The starting design was a 76-residue minibinder with two helices lying against a mostly helical surface of the bacterial anti-sigma F factor.

Target sequence: MRNEMNLSFSAQSQNESFARVTVGAFIAQLDPTMDEMTEIKTVVSEAVTNAIIHGYQGQPDGVVYIHASIDQGVFELTIRDEGMGISDVEEARQPLYTTKPELERSGMGFTIMENFMDEVKVVSEPMIGTTVFLKKHLTKSKAICN

Starting binder sequence: DDDDDDDDEDDALLAALYGILGAAYQVYISYRQYVFHLRQANGEDEEVNRLLEIIEKIMEALIKEIIEVRRRKRRR

In silico complex, binder last:
């Protein structure tokens, strides 16, 4: 059975933790491993912070939109902003890449998303916004060892 | 399975690394946001930027270690 939720909030720094906790509560329904939970929460933190800082550049009037779905053990996550967008998506996706030495850092870039998620897709147009699509195949529920 | 010593050591290490990641990443995100706002208000600050770079390298090292331990487990 497919389950899904939508969440939106203003681009304020305190809403990063709100988004992280809310997505965590949503995926808890699949009884993910603690490792999977940590990976997904970390990815949410990175993606939402990128939308707030780089998408909206500190303007709190922007809105961040999150869509999450769970279907047959497959978790899909979409984070969208309507901020300034990314001019070179391919360059920004490279592992360990720093896009600008001092100005346009995306934190750790997309490295964490690409290492913790099974699929990462970025759609972005300058002055329109950025959407990051993420997918992870969760491990089937299993008894807790130890 | 309770008889694989190498598996148990890697499981314990991985659990510790993920625990550290969960806590440390929140601190890192908070500091990254703080640095961003400081730059907007006061411009670039060399010491603040240097500390952020150090923290980023630490986070990168932590993630690389997690990936390496996971890769090691899959080879068995």
């Amino acid at each position: 059975m497919r389950n899904e939720m939508n969440l939106s909030f203003s681009a304020q720094s305190q809403n990063e933790s709100f988004a992280r906790v809310t997505v965590g509560a949503f995926i808890a329904q699949l009884d993910p491993t603690m490792d999977e939970m940590t990976e997904i929460k970390t990815v949410v933190s990175e993606a939402v912070t990128n939308a707030i800082i780089h998408g909206y550049q500190g303007q709190p009037d922007g809105v961040v939109y999150i869509h999450a779905s769970i279907d047959q053990g497959v978790f899909e996550l979409t984070i969208r902003d309507e901020g300034m967008g990314i001019s070179d998506v391919e360059e920004a996706r490279q592992p360990l890449y720093t896009t600008k030495p001092e100005l346009e850092r995306s934190g750790m870039g997309f490295t964490i998303m690409e290492n913790f998620m099974d699929e990462v897709k970025v759609v972005s147009e300058p002055m329109i916004g950025t959407t990051v699509f993420l997918k992870k195949h969760l491990t089937k529920s299993k008894a807790i060892c130890n | 399975d309770d008889d694989d010593d190498d598996d148990d050591e890697d499981d314990a290490l991985l659990a510790a690394l993920y625990g550290i990641l969960g806590a440390a990443y929140q601190v890192y995100i908070s500091y990254r946001q703080y640095v961003f706002h400081l730059r907007q208000a006061n411009g670039e600050d060399e010491e603040v930027n240097r500390l952020l770079e150090i923290i980023e390298k630490i986070m990168e090292a932590l993630i690389k270690e997690i990936i390496e331990v996971r890769r090691r487990k899959r080879r068995r």

All structures and binding outcomes here came from computational prediction, and none was tested experimentally.

The binder's first helix made most of the contacts. Its Y18 and L21 lay near target T38, and Y25 reached target T42, E46, M108 and I112. Further along, binder I29, R32 and Q33 gathered around target T49, while F36 met target I53 and the loop at Q57 and G58. From the second helix, binder M59, E60 and I63 covered the hydrophobic patch of target M108, I112 and F116, and R70 formed a salt bridge with target E39.

Each candidate carried substitutions in the binder and was compared with the reference, the best design up to that point.

## Candidate 1: positions 29 and 33

I29V+Q33R was predicted to diminish binding sharply, and the complex could not be modelled reliably. In the reference, binder I29 touched target E16, S45 and T49, and Q33 hydrogen-bonded to that same threonine. Valine may have been too short to fill the space, or arginine too long and charged for its site.

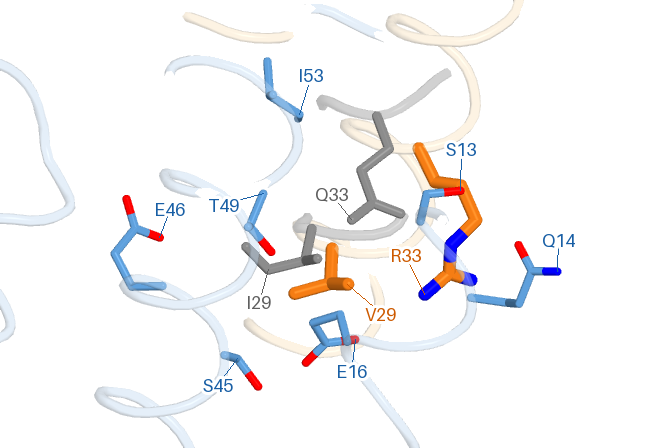
I29V+Q33R near target S13, E16, S45 and T49, with old side chains gray, new ones orange and target residues blue. Dashes in these pictures mark polar contacts in a single prediction; some don't hold up in repeat predictions, and the text doesn't count them.

## Candidate 2: positions 44 and 66

With E44M+I66L, computed binding went down. Binder position 44, in a loop, had no lasting contact either way. The new L66 reached target F116, but binder Y25 lost touch with target M108. The contacts did not clearly explain the decline.

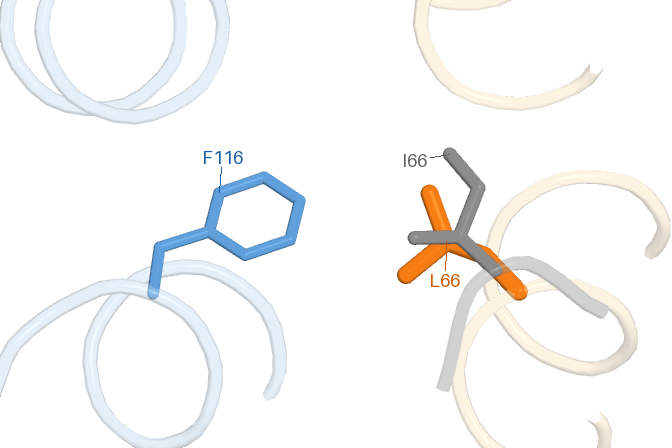
I66L beside target F116.

## Candidate 3: positions 56 and 67

E56K+I67G was expected to hurt. Binder K56 gained a hydrogen bond to the backbone of target G107 and contact with M108, whereas G67 gave up isoleucine's contact with target N115. The first helix also lost contacts with target E16, R20 and M108. Glycine tends to destabilize helices, which may have contributed.

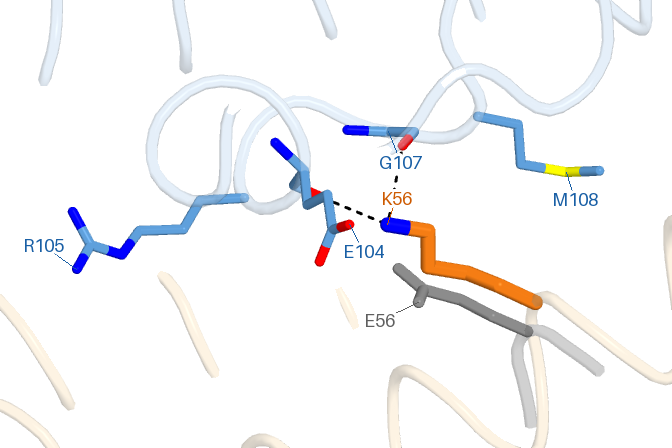
E56K among target E104, R105, G107 and M108.

## Candidate 4: positions 29 and 59

The modelled interaction became much weaker with I29Y+M59L, and no dependable placement emerged. Tyrosine was plausibly too bulky for the space binder I29 had occupied between target E16, S45 and T49. Leucine might also have fitted target M108 less well than the flexible methionine had.

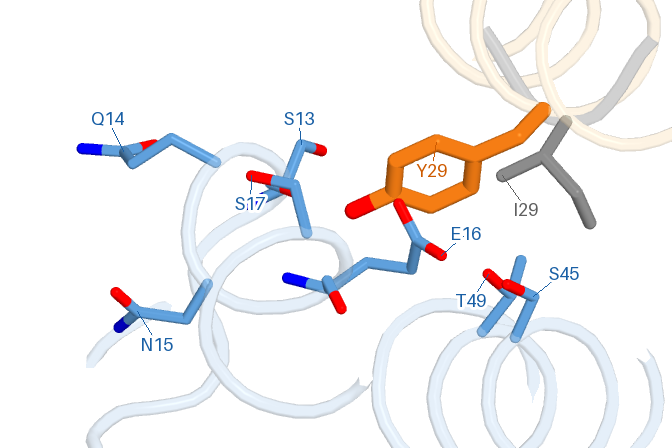
I29Y, laid onto the earlier design's pose, near target E16, S45 and T49.

## Candidate 5: positions 21 and 32

L21I+R32Q sent computed binding far down. Binder R32 had formed a salt bridge with target E46 and a hydrogen bond with N50, while the neutral Q32 only grazed target T49, I53 and H54. Binder I21 kept target F116 but lost T38. Removing a positive charge beside an acidic residue was a plausible cause, though both sites had lost contacts.

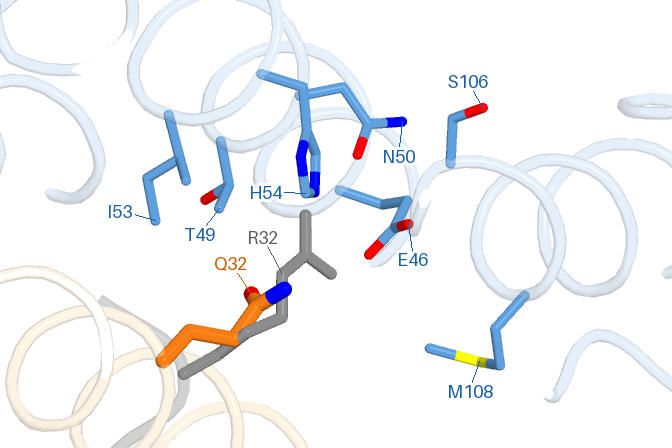
R32Q near target E46, T49, N50, I53 and H54.

## Candidate 6: positions 29 and 60

I29Q+E60I was predicted to diminish binding. Binder Q29 replaced isoleucine's nonpolar contacts with hydrogen bonds to target S45 and T49, and I60 still touched target M108. Nearby, binder Y25, Q26 and R32 each lost an interaction. New hydrogen bonds must repay the cost of shedding water, and these may not have done so.

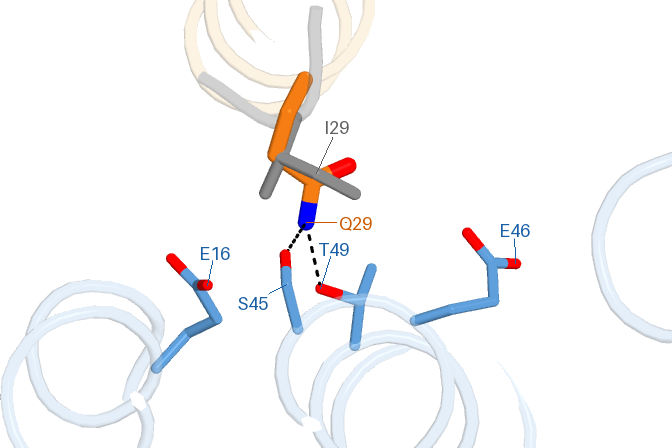
I29Q among target E16, S45, E46 and T49.

## Candidate 7: positions 25 and 44

Y25I+E44V was expected to hurt badly, leaving the binder's position uncertain. Binder Y25 had spanned target T42, S45, M108 and I112 and hydrogen-bonded to E46. Isoleucine offered neither a flat ring nor a polar group. Since binder E44 had made no stable contact, position 25 was the likelier cause.

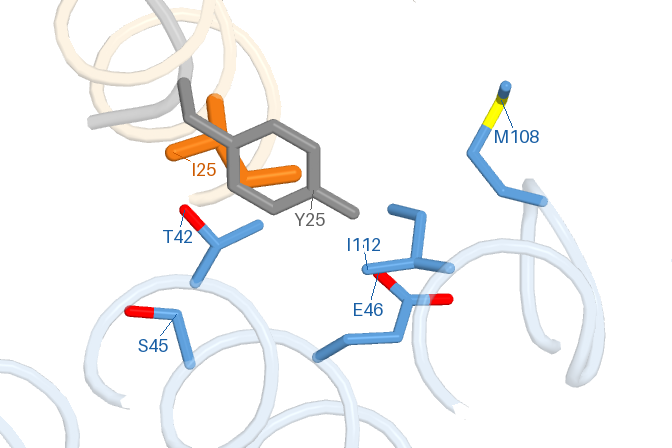
Y25I near target T42, S45, E46, M108 and I112.

## Candidate 8: positions 36 and 60

Computed binding fell steeply with F36E+E60N, and no trustworthy complex was obtained. Binder F36 had rested against target I53, Q57 and G58, where a charged glutamate would probably be a poor stand-in for a nonpolar ring. Asparagine also shortened the binder side chain that had reached target M108.

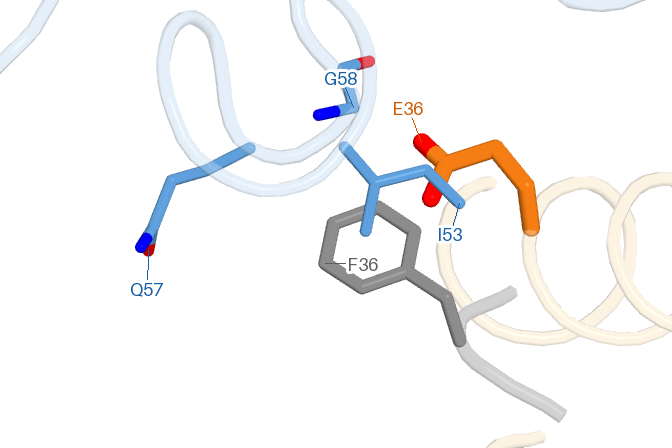
F36E beside target I53, Q57 and G58.

## Candidate 9: positions 32 and 37

For R32T+H37Y, the modelled interaction was far weaker, with no well-defined binding arrangement. Threonine lacked the length and charge with which binder R32 had engaged target E46. Tyrosine, meanwhile, put a larger ring where binder H37 had hydrogen-bonded to target S13. Either could have been disruptive.

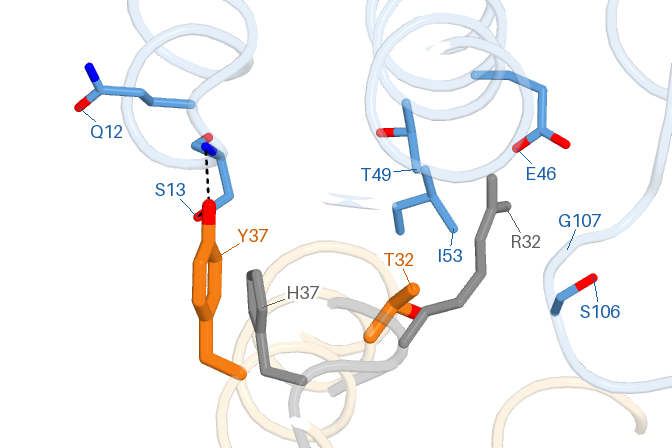
R32T+H37Y near target S13, E46, T49 and I53.

## Candidate 10: positions 25 and 53

Y25W+E53K was predicted to diminish binding greatly, and the binder could not be placed with confidence. Binder E53 had no persistent target contact, so the tryptophan was the more obvious suspect. Its fused rings may have crowded target T42, S45 and I112 or been unable to keep tyrosine's hydrogen bond to E46.

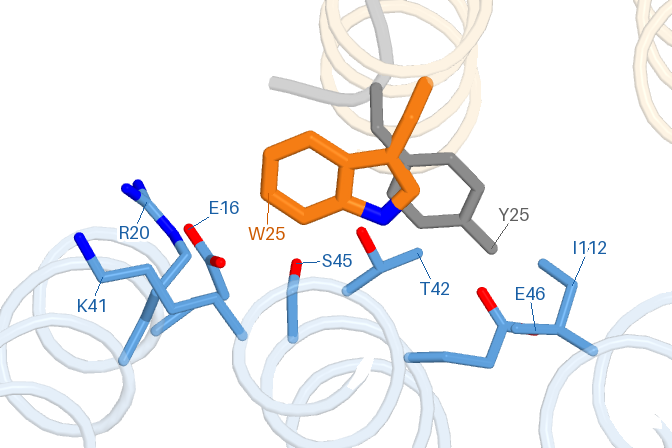
Y25W near target T42, S45, E46 and I112.

## Candidate 11: positions 25 and 60

Y25H+E60M was expected to help, and it became the reference. Binder H25 touched less of the target than tyrosine had, but kept contact with target T42 and the hydrogen bond to E46. Binder M60 lay against target L96 as well as M108, a natural setting for a hydrophobic side chain. Binder Q26 and R70 also gained hydrogen bonds, to target R20 and the N115 backbone respectively. The substitutions' separate contributions remained unknown.

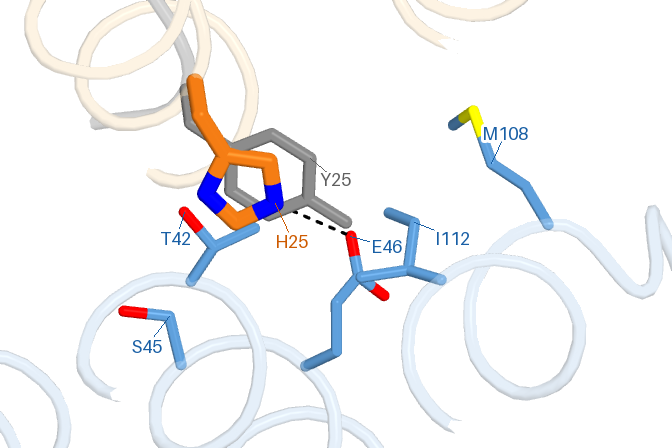
Y25H near target T42, S45, E46, M108 and I112.

## Candidate 12: positions 33 and 63

Computed binding went up with Q33F+I63L, and both substitutions were carried forward. Binder Q33 had by then been engaging only target S13. The phenylalanine gave up a hydrogen bond there but spread across target S13, E16, T49, I52 and I53. Binder L63 kept isoleucine's partners, target I112 and F116. The ring's broader nonpolar coverage was the likelier explanation, although it was never tested alone.

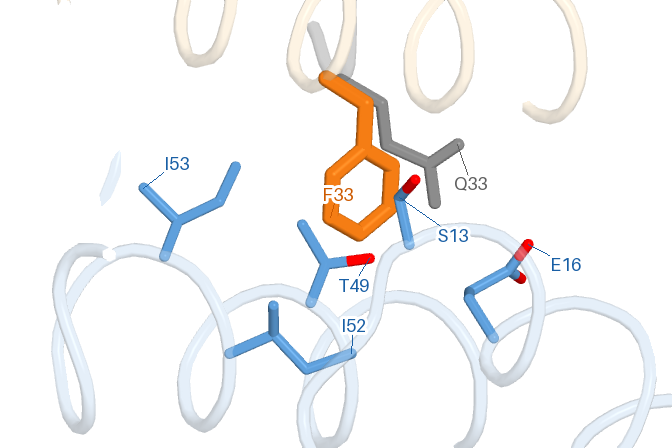
Q33F among target S13, E16, T49, I52 and I53.

## Candidate 13: positions 26 and 63

Q26D+L63F left the modelled interaction about as strong as before, so the reference stood. Binder D26 formed a salt bridge with target R20, and F63 added target T42 to its contacts with I112 and F116. However, binder M59 lost target M108. Gains and losses may have cancelled, and exposed salt bridges often contribute little.

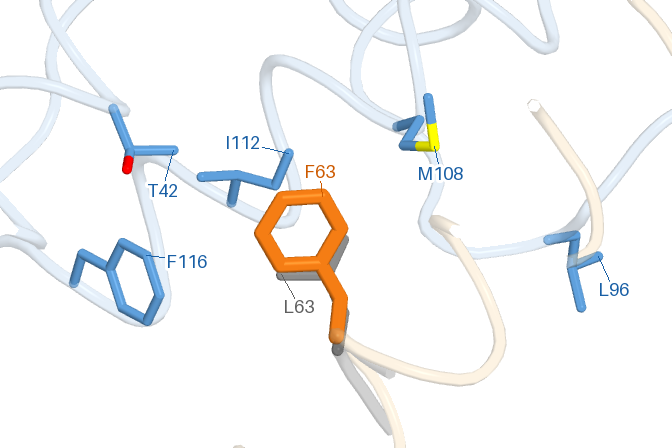
L63F near target T42, M108, I112 and F116.

## Candidate 14: positions 28 and 60

Y28L+M60Y was expected to make little difference and was not kept. Binder Y60 reached target Y97 in addition to L96 and M108, but L28 only brushed the M108 that Y28 had contacted. Binder R32 lost its hydrogen bond to target N50, while a possible repulsion between binder R39 and target R105 disappeared. These shifts may have roughly balanced.

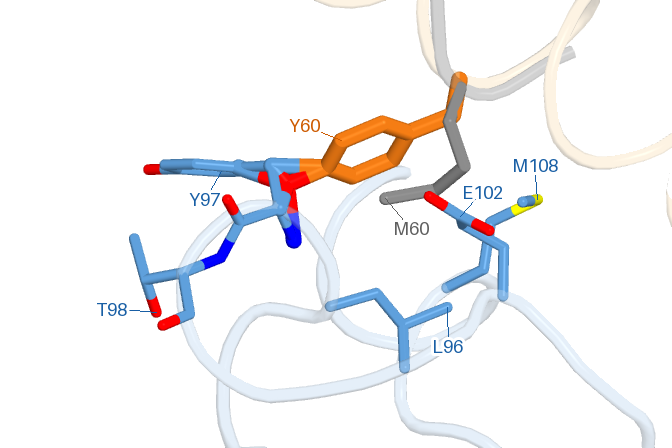
M60Y near target L96, Y97 and M108.

## Candidate 15: positions 21 and 57

L21F+K57R was predicted to boost binding and took over as the reference. In the preceding reference, binder L21 had touched only target F116, whereas F21 also reached T42 and I112. Neither lysine nor arginine at binder position 57 made a sustained contact. The gain therefore probably came from the larger ring filling out the hydrophobic patch, though no candidate isolated it.

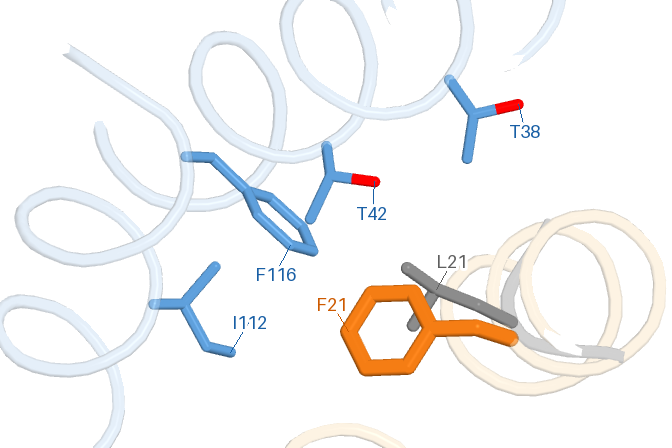
L21F near target T38, T42, I112 and F116.

## Candidate 16: positions 18 and 67

Computed binding barely moved with Y18F+I67V, leaving the reference in place. Binder F18 lost tyrosine's hydrogen bond to target E39 but still lay against D35, T38, E39 and F116. Binder V67 retained contact with target N115, which L63 now touched too, although R70 lost its hydrogen bond there. The ring at position 18 seemed to matter more than its hydroxyl.

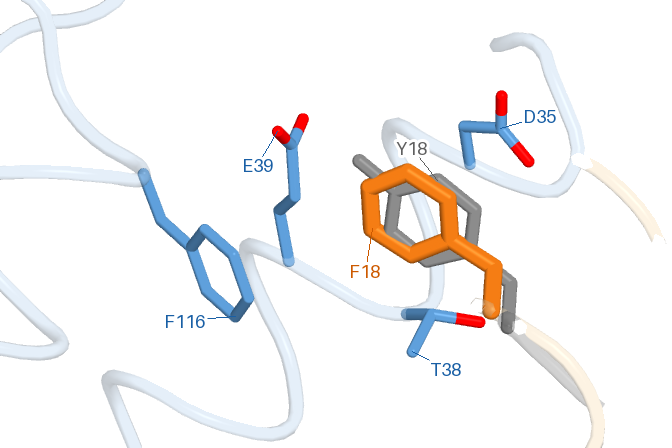
Y18F beside target D35, T38, E39 and F116.

## Candidate 17: positions 18 and 21

The modelled interaction weakened drastically with Y18K+F21A. Binder K18 made a salt bridge with target E39 but lost D35 and T38, and A21 scarcely reached target F116. Binder L63 and I67 also lost their contacts with target F116 and N115, respectively. Removing both rings probably hollowed out this end of the interface beyond what new polar contacts could repair.

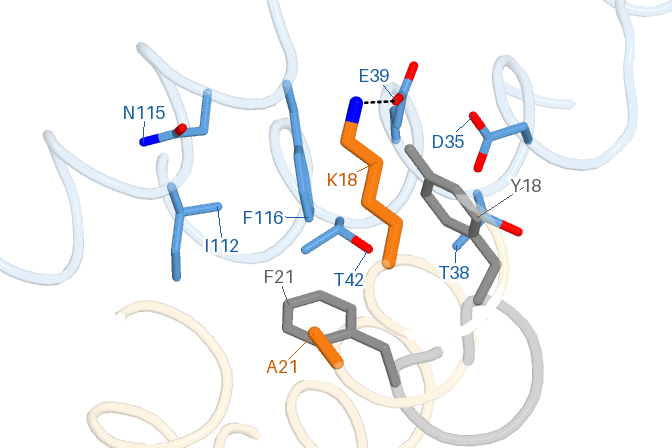
Y18K+F21A near target D35, T38, E39, T42, I112 and F116.

## Candidate 18: positions 16 and 32

A16V+R32K was predicted to leave binding essentially unchanged and was not adopted. Binder position 16 remained without a regular target partner. Binder K32 lay along target T49 and I53, lacking arginine's salt bridge to E46 and hydrogen bond to N50. Those particular bonds thus appeared dispensable. Given the results with glutamine and threonine, a long, positive side chain near target E46 may have been what mattered.

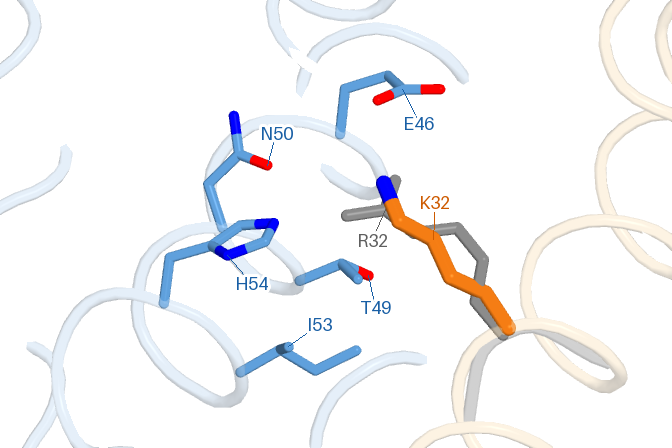
R32K near target E46, T49, N50 and I53.

## Candidate 19: positions 48 and 56

With V48A+E56Q, computed binding held roughly level, and the reference was retained. Binder position 48 had no consistent target contact in either form. Binder Q56 kept touching target M108 and removed a negative charge close to target E104, while binder R32 and H37 gained hydrogen bonds to target H54 and S13, respectively. The contacts did not explain why this brought no benefit.

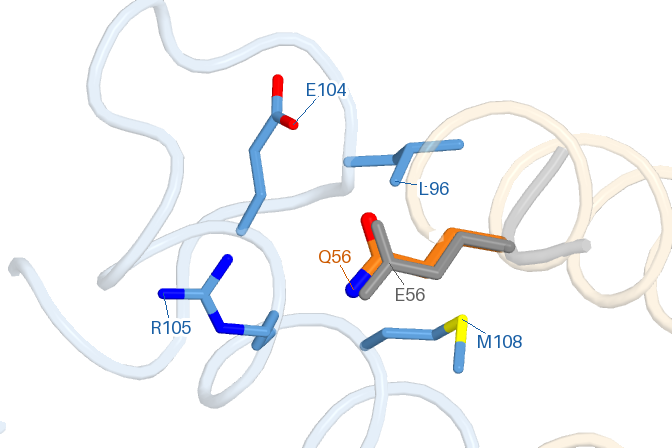
E56Q near target E104, R105 and M108.

## The resulting design

The best design overall was candidate 15, which had accumulated L21F+Y25H+Q33F+K57R+E60M+I63L. Its predicted binding was far stronger than that of the starting design, and its interface was modelled with confidence.

Final binder sequence: DDDDDDDDEDDALLAALYGIFGAAHQVYISYRFYVFHLRQANGEDEEVNRLLEIIERIMMALLKEIIEVRRRKRRR

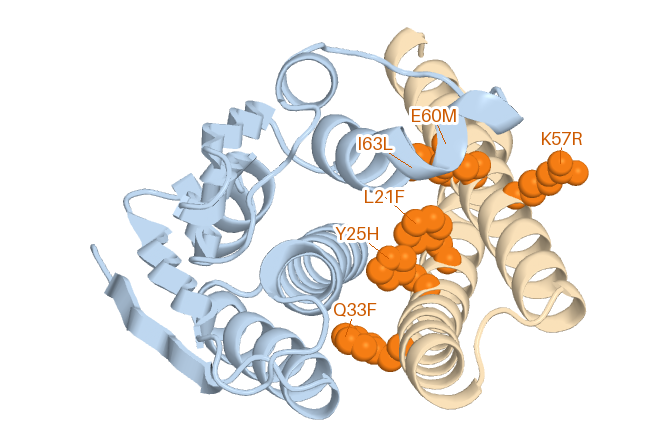
The whole final complex, with the target pale blue, the binder pale orange and side chains that differ from the start shown as orange spheres.

## What the target wants from a binder

The predictions favored a row of well-fitted side chains along the binder's first helix, though paired substitutions made each preference an inference. Binder position 18 suited tyrosine or phenylalanine over target T38 and E39. Phenylalanine was favored at 21, against target T42, I112 and F116, and at 33, against target T49, I52 and I53. Binder position 25 suited histidine or tyrosine, modest rings that hydrogen-bonded to target E46. Isoleucine at 29, arginine or lysine at 32, and phenylalanine at 36 completed the row.

On the binder's second helix, the predictions favored hydrophobic cover: methionine at 59 and methionine or tyrosine at 60 by target M108, leucine or phenylalanine at 63 by target I112 and F116, and isoleucine or valine at 67 by target N115. Binder R70, never varied, paired with target E39.

The predictions argued against shrinking binder position 21, using isoleucine or tryptophan at 25, and replacing I29 with valine, tyrosine or glutamine. They also disfavored shorter neutral residues at 32, arginine at 33, glutamate at 36 and glycine at 67. New hydrogen bonds and salt bridges were unreliable signs of progress, whereas every predicted gain included broader nonpolar contact with the target.